# Mutating a minibinder against a Pseudomonas CopG family regulator

The target is a CopG family transcriptional regulator from Pseudomonas, or possibly one domain of it.

Target sequence: MAKEGSIPKKTETLTLRLDPKTKYAIELLARSQKRTLAGAIEWAVERSLSSQMVDTVHGEQPLKTVVDETWYPDDLVGVATLGAHAPHLLNHHESCLWAVIKNTPVLYTELRDAQGKLIYMHQWAQGIIIARDLILEAGIVLSATGELEPIPAKKILELAGEDESFLTKILEEARQAVVPHGTK

Starting binder: MIEIIESTDRVIIIRAVLPPEEKGEFIREVEEYLKSNPRLRGFVLDSIRWPEDGALVLTLRRR

The two are predicted to dock like this:
Amino acid sequence: MAKEGSIPKKTETLTLRLDPKTKYAIELLARSQKRTLAGAIEWAVERSLSSQMVDTVHGEQPLKTVVDETWYPDDLVGVATLGAHAPHLLNHHESCLWAVIKNTPVLYTELRDAQGKLIYMHQWAQGIIIARDLILEAGIVLSATGELEPIPAKKILELAGEDESFLTKILEEARQAVVPHGTK
Amino acid sequence: MIEIIESTDRVIIIRAVLPPEEKGEFIREVEEYLKSNPRLRGFVLDSIRWPEDGALVLTLRRR
């Protein structure tokens, strides 16, 4: 069995300017809990995630639920998932990427009822990963010009090694999720 | 409740009815299982569906 100690845990640096009293409070928190400064911050954030409520397309939920469902190794899959669930939490750059994905039916399909309530979502996560460069390029254009240039489904399907029937299947699955309202 | 809806050598479809707070961890667990199980070599998480009933439907596909 390979030794896991040779694969360092990925960490990232965050540099902050804090009110001196707040910095002191974090230091005391860390000492009282016998944690590093970073550990105390992570603990405090985790504790806050359960109490911070945010609006989502599925109703009000703890921010922890949103973080857990929208964190992905691929950041574009994460952006698409956050956009689908709670778009108001996206920053500007992410909002442009989400707009591209949302308006690319092979990557993302949704159904809404007559009142506009979201009742079904489908995300082709592998397609988003494969189409990364196309999505990033369209997002840059949208951010710079305000113009959304749709990505042709055929272009993404070709990259993924799929034919047109793949898109037809996605759309048919969405149609089968329709809730009856007195008609077929 | 976790159900295998379809299982072939190229496609696996999983339906899970879970509390909202468990959905994210379940997705991670599935992704880790794909990496660690040699019988599933080549499978990736292909698509995710969120039906209104609170279910999570994952399609795993072998490229």

Nothing was tested at the bench, so every structure and every effect on binding here is a model's prediction.

## Step 1: Arg28Lys

With Arg28Lys introduced, predicted affinity fell sharply. In the binder's first helix, Arg28 had hydrogen-bonded to the backbone of target Trp71, whereas the variant could not be docked with confidence. Lysine keeps the charge, so arginine's longer reach and branched hydrogen-bonding tip probably mattered.

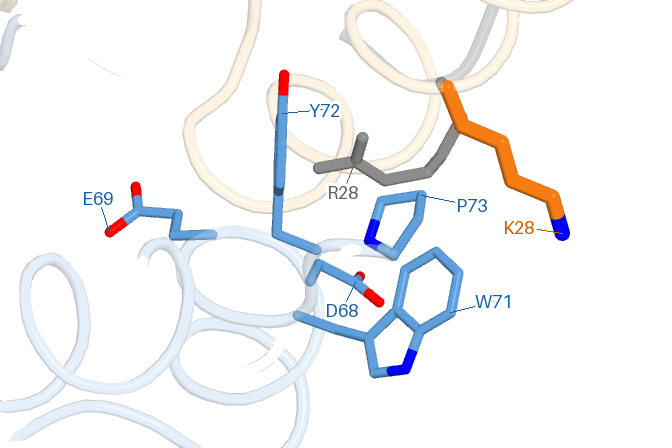
Arg28Lys near target Asp68 and Trp71, with the old side chain gray, the new one orange and target residues blue. Here and below, any dashes link polar atoms that lie close in one sampled model; a bond that most other predictions lack is treated as absent in the text.

## Step 2: Ile27Val/Glu52Arg

According to the prediction, Ile27Val/Glu52Arg bound far worse than the current lead, still the starting design. Helix residue 27 stayed against target Tyr72. Loop residue 52 kept its backbone bond to target Ile119, but its packing shifted from Ile119 to Pro180. Binder Trp50 also lost its hydrogen bond to target Glu69. Either mutation could have been responsible.

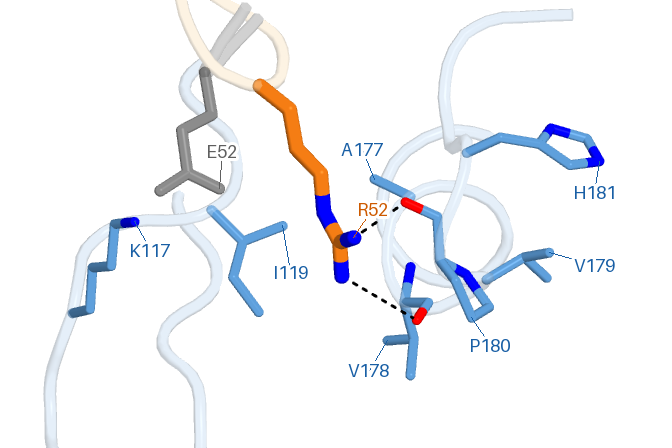
Glu52Arg with target Ile119 and Pro180.

## Step 3: Gly24Pro/Ile27Val

Gly24Pro/Ile27Val severely compromised predicted affinity. Binder Gly24 had grazed target Asp68 and Glu69, and Ile27 had rested on Tyr72, but the variant had no reliable placement. Proline may have distorted the helix, although Ile27Val had now featured in two large losses and was also suspect.

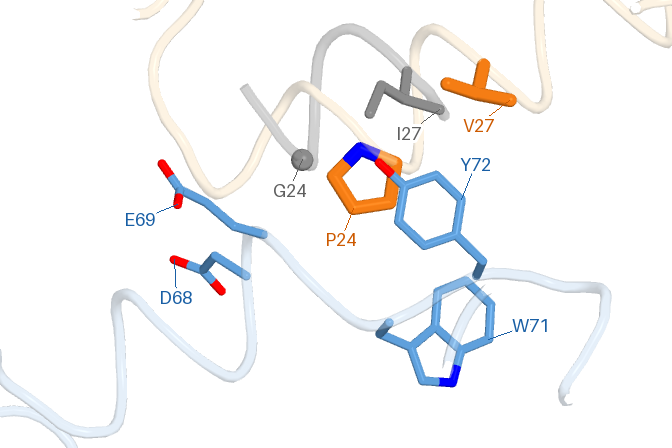
Gly24Pro/Ile27Val near target Asp68, Glu69 and Tyr72.

## Step 4: Glu52Lys

In the model, Glu52Lys seemed to bind more strongly, and it became the current lead. Like the glutamate, binder Lys52 packed against target Ile119 and shared a backbone hydrogen bond with it. These unchanged contacts did not explain the gain.

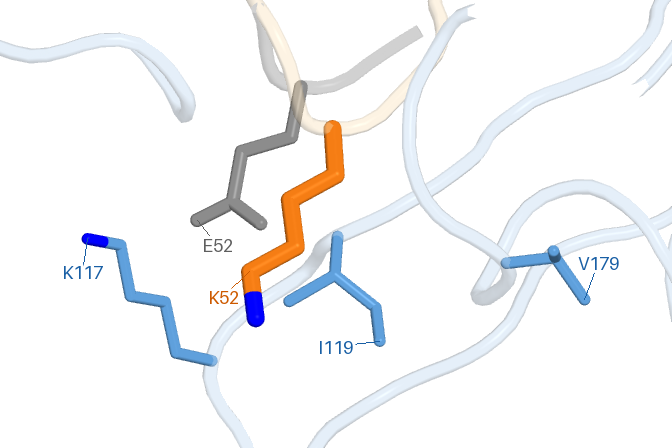
Glu52Lys beside target Lys117 and Ile119.

## Step 5: Leu56Met

Leu56Met made predicted binding weaker. Both side chains, on the binder's fourth strand, only brushed target Glu69, so the interface offered no explanation. Branched leucine may have supported the binder's own fold better than flexible methionine.

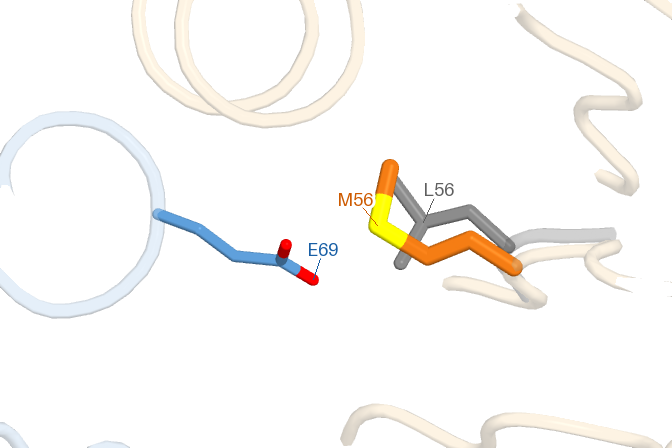
Leu56Met near target Glu69.

## Step 6: Arg49Gly/Ala55Ser

Given Arg49Gly/Ala55Ser, the model expected improved binding, and both mutations were carried forward. On the binder's third strand, Arg49 had packed against target Tyr120 and His122 and formed a salt bridge with Glu173; glycine gave these up. Binder residue 55 had no stable target contact in either form.

Binder Ile13 now packed against target Glu173, and Ser47 hydrogen-bonded to His122, although binder Glu6 came near the like-charged Glu173 and Arg28 lost its bond to target Trp71. Removing a bulky side chain may have let the surfaces settle together, but neither mutation was tried alone.

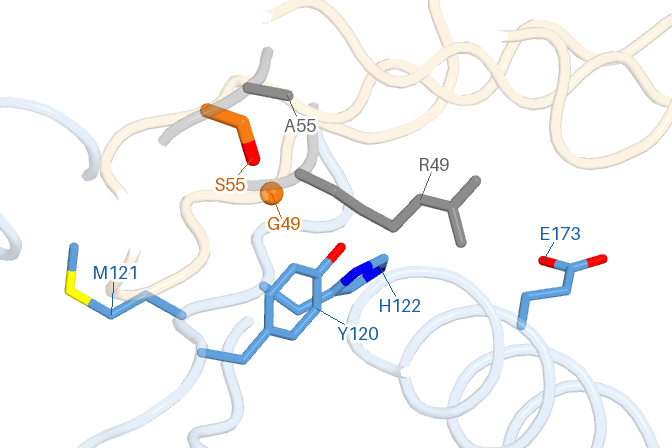
Arg49Gly/Ala55Ser with target Tyr120, His122 and Glu173.

## Step 7: Glu6His/Ile13Val

With Glu6His/Ile13Val, predicted affinity held steady, and the current lead stayed. On the binder's first two strands, His6 removed the like-charge pairing with target Glu173, while the shorter Val13 lost its packing there. Other contacts came and went, so the effects may have cancelled or simply been small.

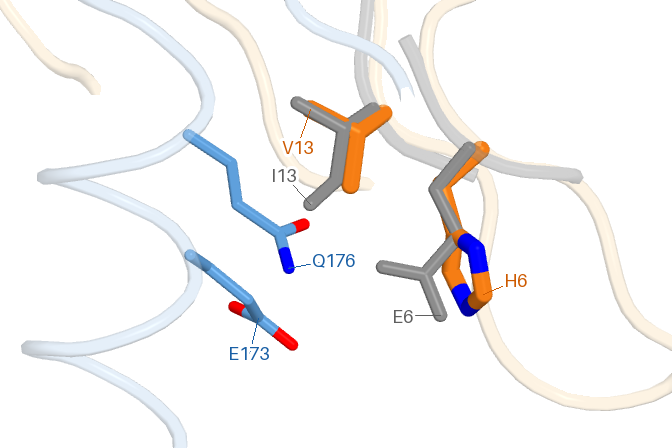
Glu6His/Ile13Val near target Glu173 and Gln176.

## Step 8: Val11Arg/Arg28Tyr

The prediction had Val11Arg/Arg28Tyr binding worse than the current lead. On the binder's second strand, Arg11 turned a glancing contact with target Glu173 into a salt bridge. However, binder Arg28 had been hydrogen-bonding to the backbone of target Asp68, and tyrosine merely skimmed Trp71. Together with step 1, this suggested that losing Arg28 was the costly part.

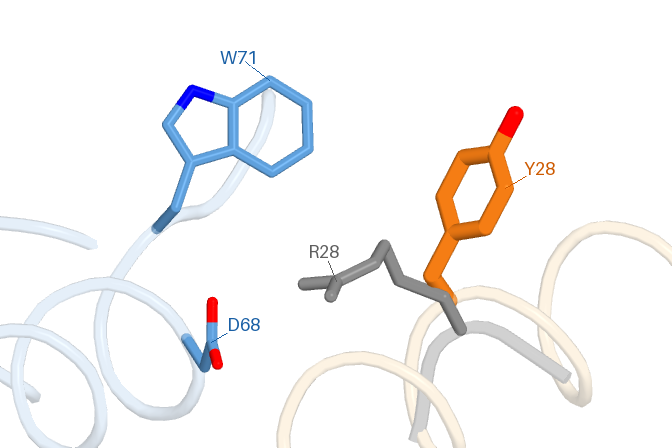
Arg28Tyr near target Asp68 and Trp71.

## Step 9: Glu3Asp/Glu6His

Glu3Asp/Glu6His left predicted affinity essentially intact and was not kept. On the binder's first strand, residue 3 lost a faint contact with target His181, and residue 6 again shed its like-charge pairing with Glu173. That repulsion apparently cost little, as is common for charges exposed to water.

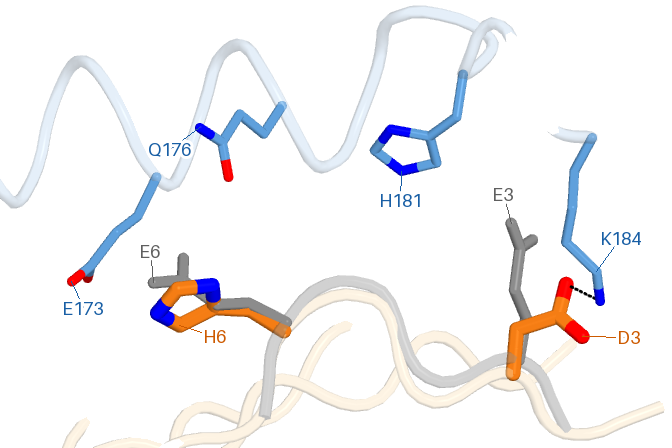
Glu3Asp/Glu6His near target Glu173 and His181.

## Step 10: Glu6His/Asp46Thr

As modelled, Glu6His/Asp46Thr appeared to bind less strongly than the current lead. His6 again made no lasting target contact. On the binder's third strand, Thr46 kept the backbone bonds to target Ala125 and Gln126 but lost aspartate's hydrogen bond to Trp124. Since Glu6His had appeared in two neutral variants, the threonine was the likelier cause.

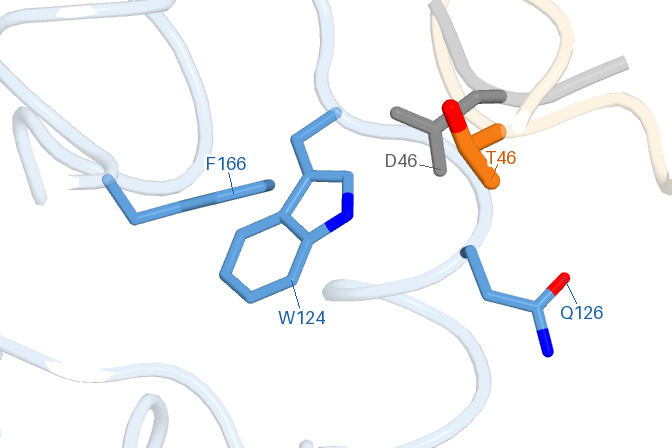
Asp46Thr with target Trp124 and Gln126.

## Step 11: Arg63Lys

Arg63Lys made no real difference to predicted binding and was set aside. The binder's last residue retained its salt bridge with target Glu162 and added a hydrogen bond to the backbone of Ala160. Here, unlike at binder position 28, either positive side chain seemed to serve.

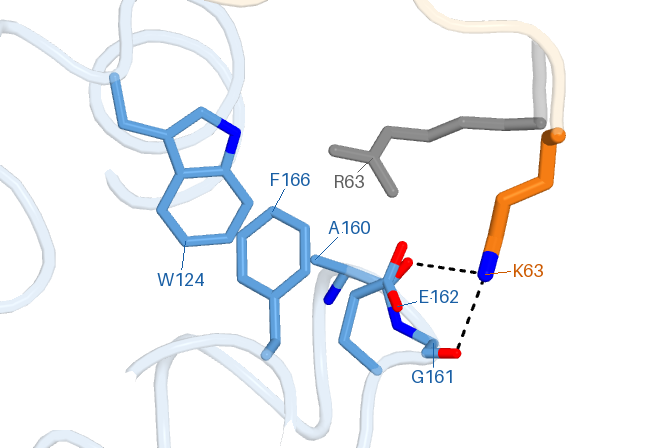
Arg63Lys with target Ala160 and Glu162.

## Step 12: Asp46Glu

For Asp46Glu, the model expected unaltered binding, so aspartate remained. Binder Glu46 preserved the backbone pairing and the hydrogen bond to target Trp124, and added packing against Trp124 and Phe166. Set beside step 10, this suggested that a carboxylate able to accept tryptophan's hydrogen bond mattered more than extra packing.

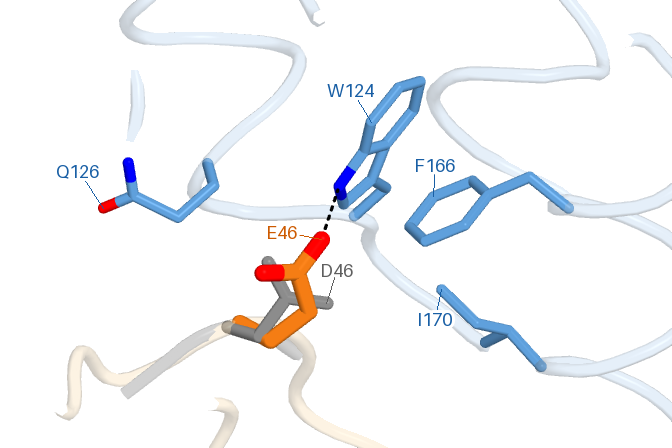
Asp46Glu with target Trp124, Gln126 and Phe166.

## Step 13: Gly24His/Val57Tyr

Once Gly24His/Val57Tyr was introduced, predicted affinity dropped steeply. Binder His24 packed against target Asp68 and hydrogen-bonded to its backbone, where glycine had hardly touched. On the fourth strand, Tyr57 lost valine's contact with target Tyr120, stayed on Ala177 and bonded to its backbone.

Meanwhile, binder Arg28 and Trp50 lost their hydrogen bonds to target Asp68 and Glu69, respectively. One or both larger side chains may have displaced more valuable contacts than they added.

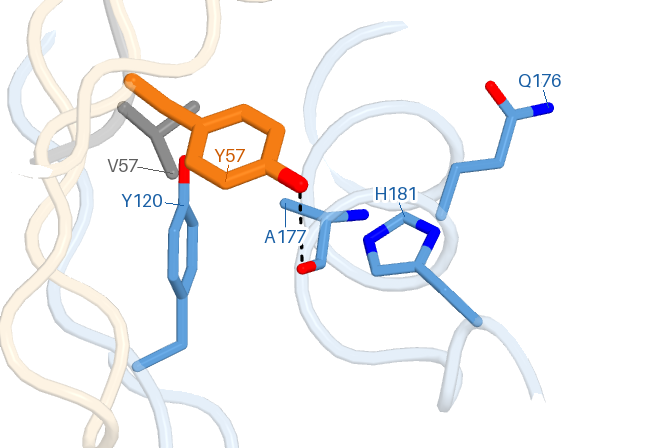
Val57Tyr with target Tyr120 and Ala177.

## Step 14: Glu31Met/Lys52Phe

By the prediction, Glu31Met/Lys52Phe bound better than the current lead, which it replaced. In the binder's helix, Glu31 had made no stable target contact, whereas methionine packed against target Pro73.

Binder Lys52 had lain against target Ile119, near the like-charged Lys117. Phenylalanine removed that pairing, kept the backbone bond and packed against target Val57, His58, Leu118, Ile119, Tyr120 and Met121. Burying a ring in this largely hydrophobic patch plausibly helped, though its share could not be separated from methionine's.

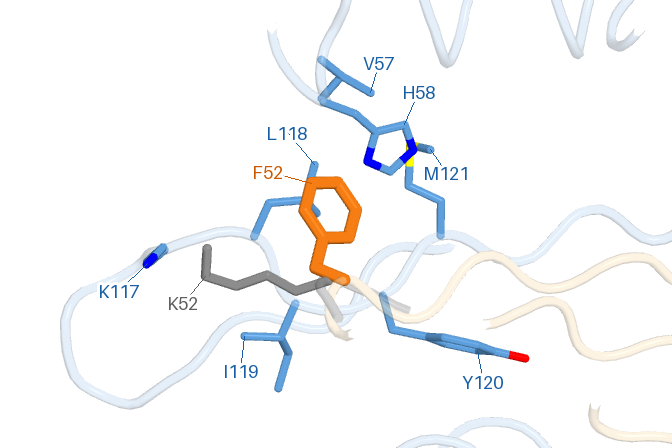
Lys52Phe among target Val57, His58 and Lys117 through Met121.

## Step 15: Glu3Val

The Glu3Val mutation spared predicted affinity but was not adopted. Binder Glu3 had only grazed target His181, and valine made no persistent contact. As in step 9, this position seemed too peripheral to matter.

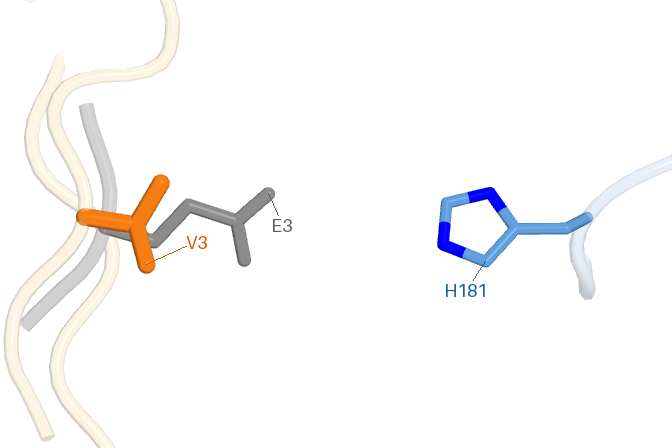
Glu3Val near target His181.

## Step 16: Lys23Glu/Gly49Pro

In the prediction, Lys23Glu/Gly49Pro seemed to bind far less strongly, and no trustworthy complex emerged. Binder Lys23, in the helix, had packed against target Glu69, which a glutamate could repel. Gly49 had lightly touched target Tyr120, Met121 and His122, and proline, rigid and lacking an amide hydrogen, could disrupt its strand. Either might have sufficed.

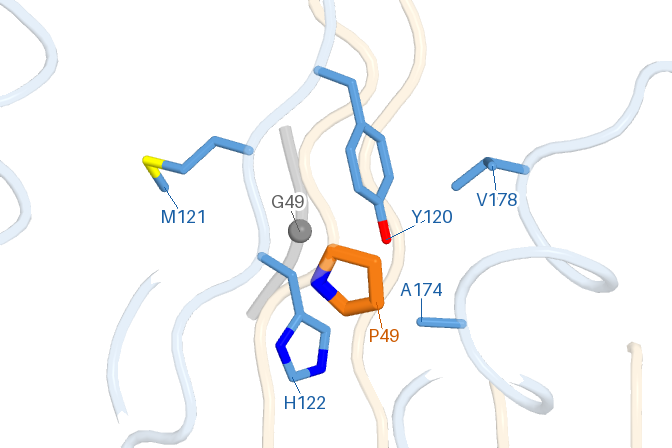
Gly49Pro near target Tyr120, Met121 and His122.

## Step 17: Ser47Pro/Ile48Val

Ser47Pro/Ile48Val made predicted binding much weaker, leaving the binder's position uncertain. Binder Ser47 had hydrogen-bonded to target His122, while Ile48 had packed against Tyr72 and paired its backbone with Gln123. Proline probably deformed this central strand, though valine's smaller size may have contributed.

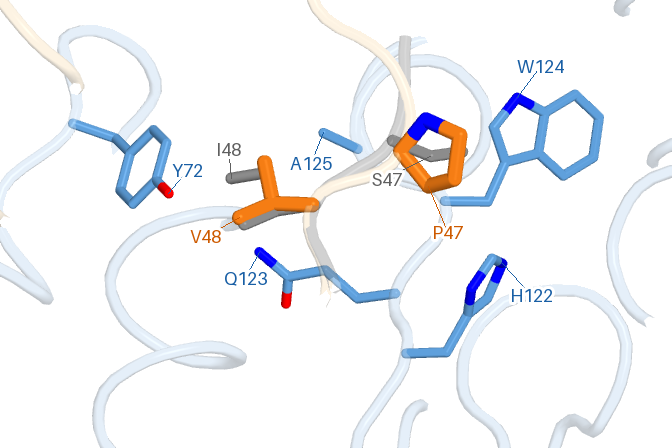
Ser47Pro/Ile48Val with target Tyr72, His122 and Gln123.

## Step 18: Val11Phe/Asp46Met

Given Val11Phe/Asp46Met, the model expected greatly diminished binding. Binder Phe11 packed against target Phe166, Lys169 and Ile170, where valine had only brushed Glu173. Binder Met46 kept the backbone pairing and also reached Phe166 and Ile170, but lost the hydrogen bond to Trp124. That loss echoed step 10, although crowding by two large side chains was also possible.

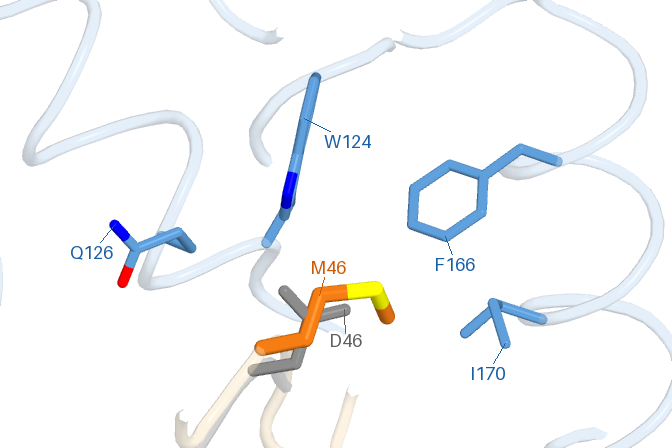
Asp46Met with target Trp124, Phe166 and Ile170.

## The resulting design

The best design overall came from step 14 and carried Glu31Met/Arg49Gly/Glu52Phe/Ala55Ser relative to the start. It was predicted to bind far better than the starting binder, with a confidently modelled interface.

Final binder: MIEIIESTDRVIIIRAVLPPEEKGEFIREVMEYLKSNPRLRGFVLDSIGWPFDGSLVLTLRRR

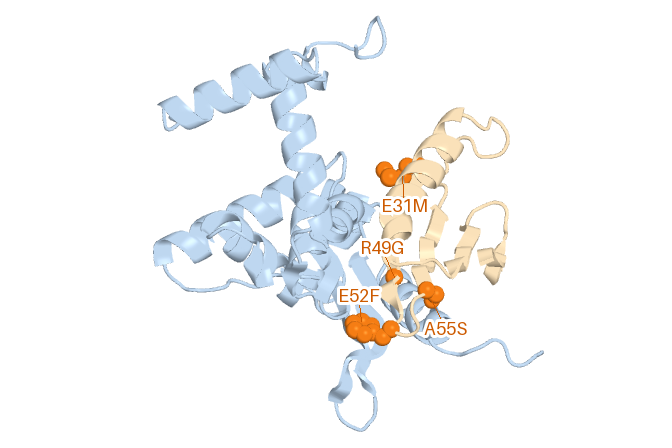
The whole final complex, with the target pale blue, the binder pale orange and side chains that differ from the start as orange spheres.

## What this target wants from a binder

The predictions favor a binder whose third strand and following loop pair, backbone to backbone, with the target from Ile119 to Gln126. Along that stretch, binder position 46 suits aspartate or glutamate facing target Trp124. The best design also had Ser47 bonding to target His122, Ile48 against Tyr72, and glycine at 49. Its Trp50, never mutated, packed against target Thr81, His85, Met121 and Gln123 and hydrogen-bonded to Glu69. An aromatic ring at binder position 52 appears to suit the patch around target Leu118 and Met121.

On the binder's helix, the predictions favor Arg28 reaching the target backbone at Asp68 or Trp71, with Lys23 near target Glu69 and hydrophobic Ile27 and Met31 against Tyr72 and Pro73. Either arginine or lysine at binder position 63 can meet target Glu162, while positions 3 and 6 appear permissive.

The predictions argue against replacing binder Arg28 or Leu56, or removing the carboxylate at 46. Proline in the helix or pairing strand, valine at 27, and bulky residues at 11, 24 or 57 also look risky, though each was tried only alongside another mutation. New contacts generally failed to improve predicted binding when the existing side-chain hydrogen bonds from positions 28, 46 or 50 were lost.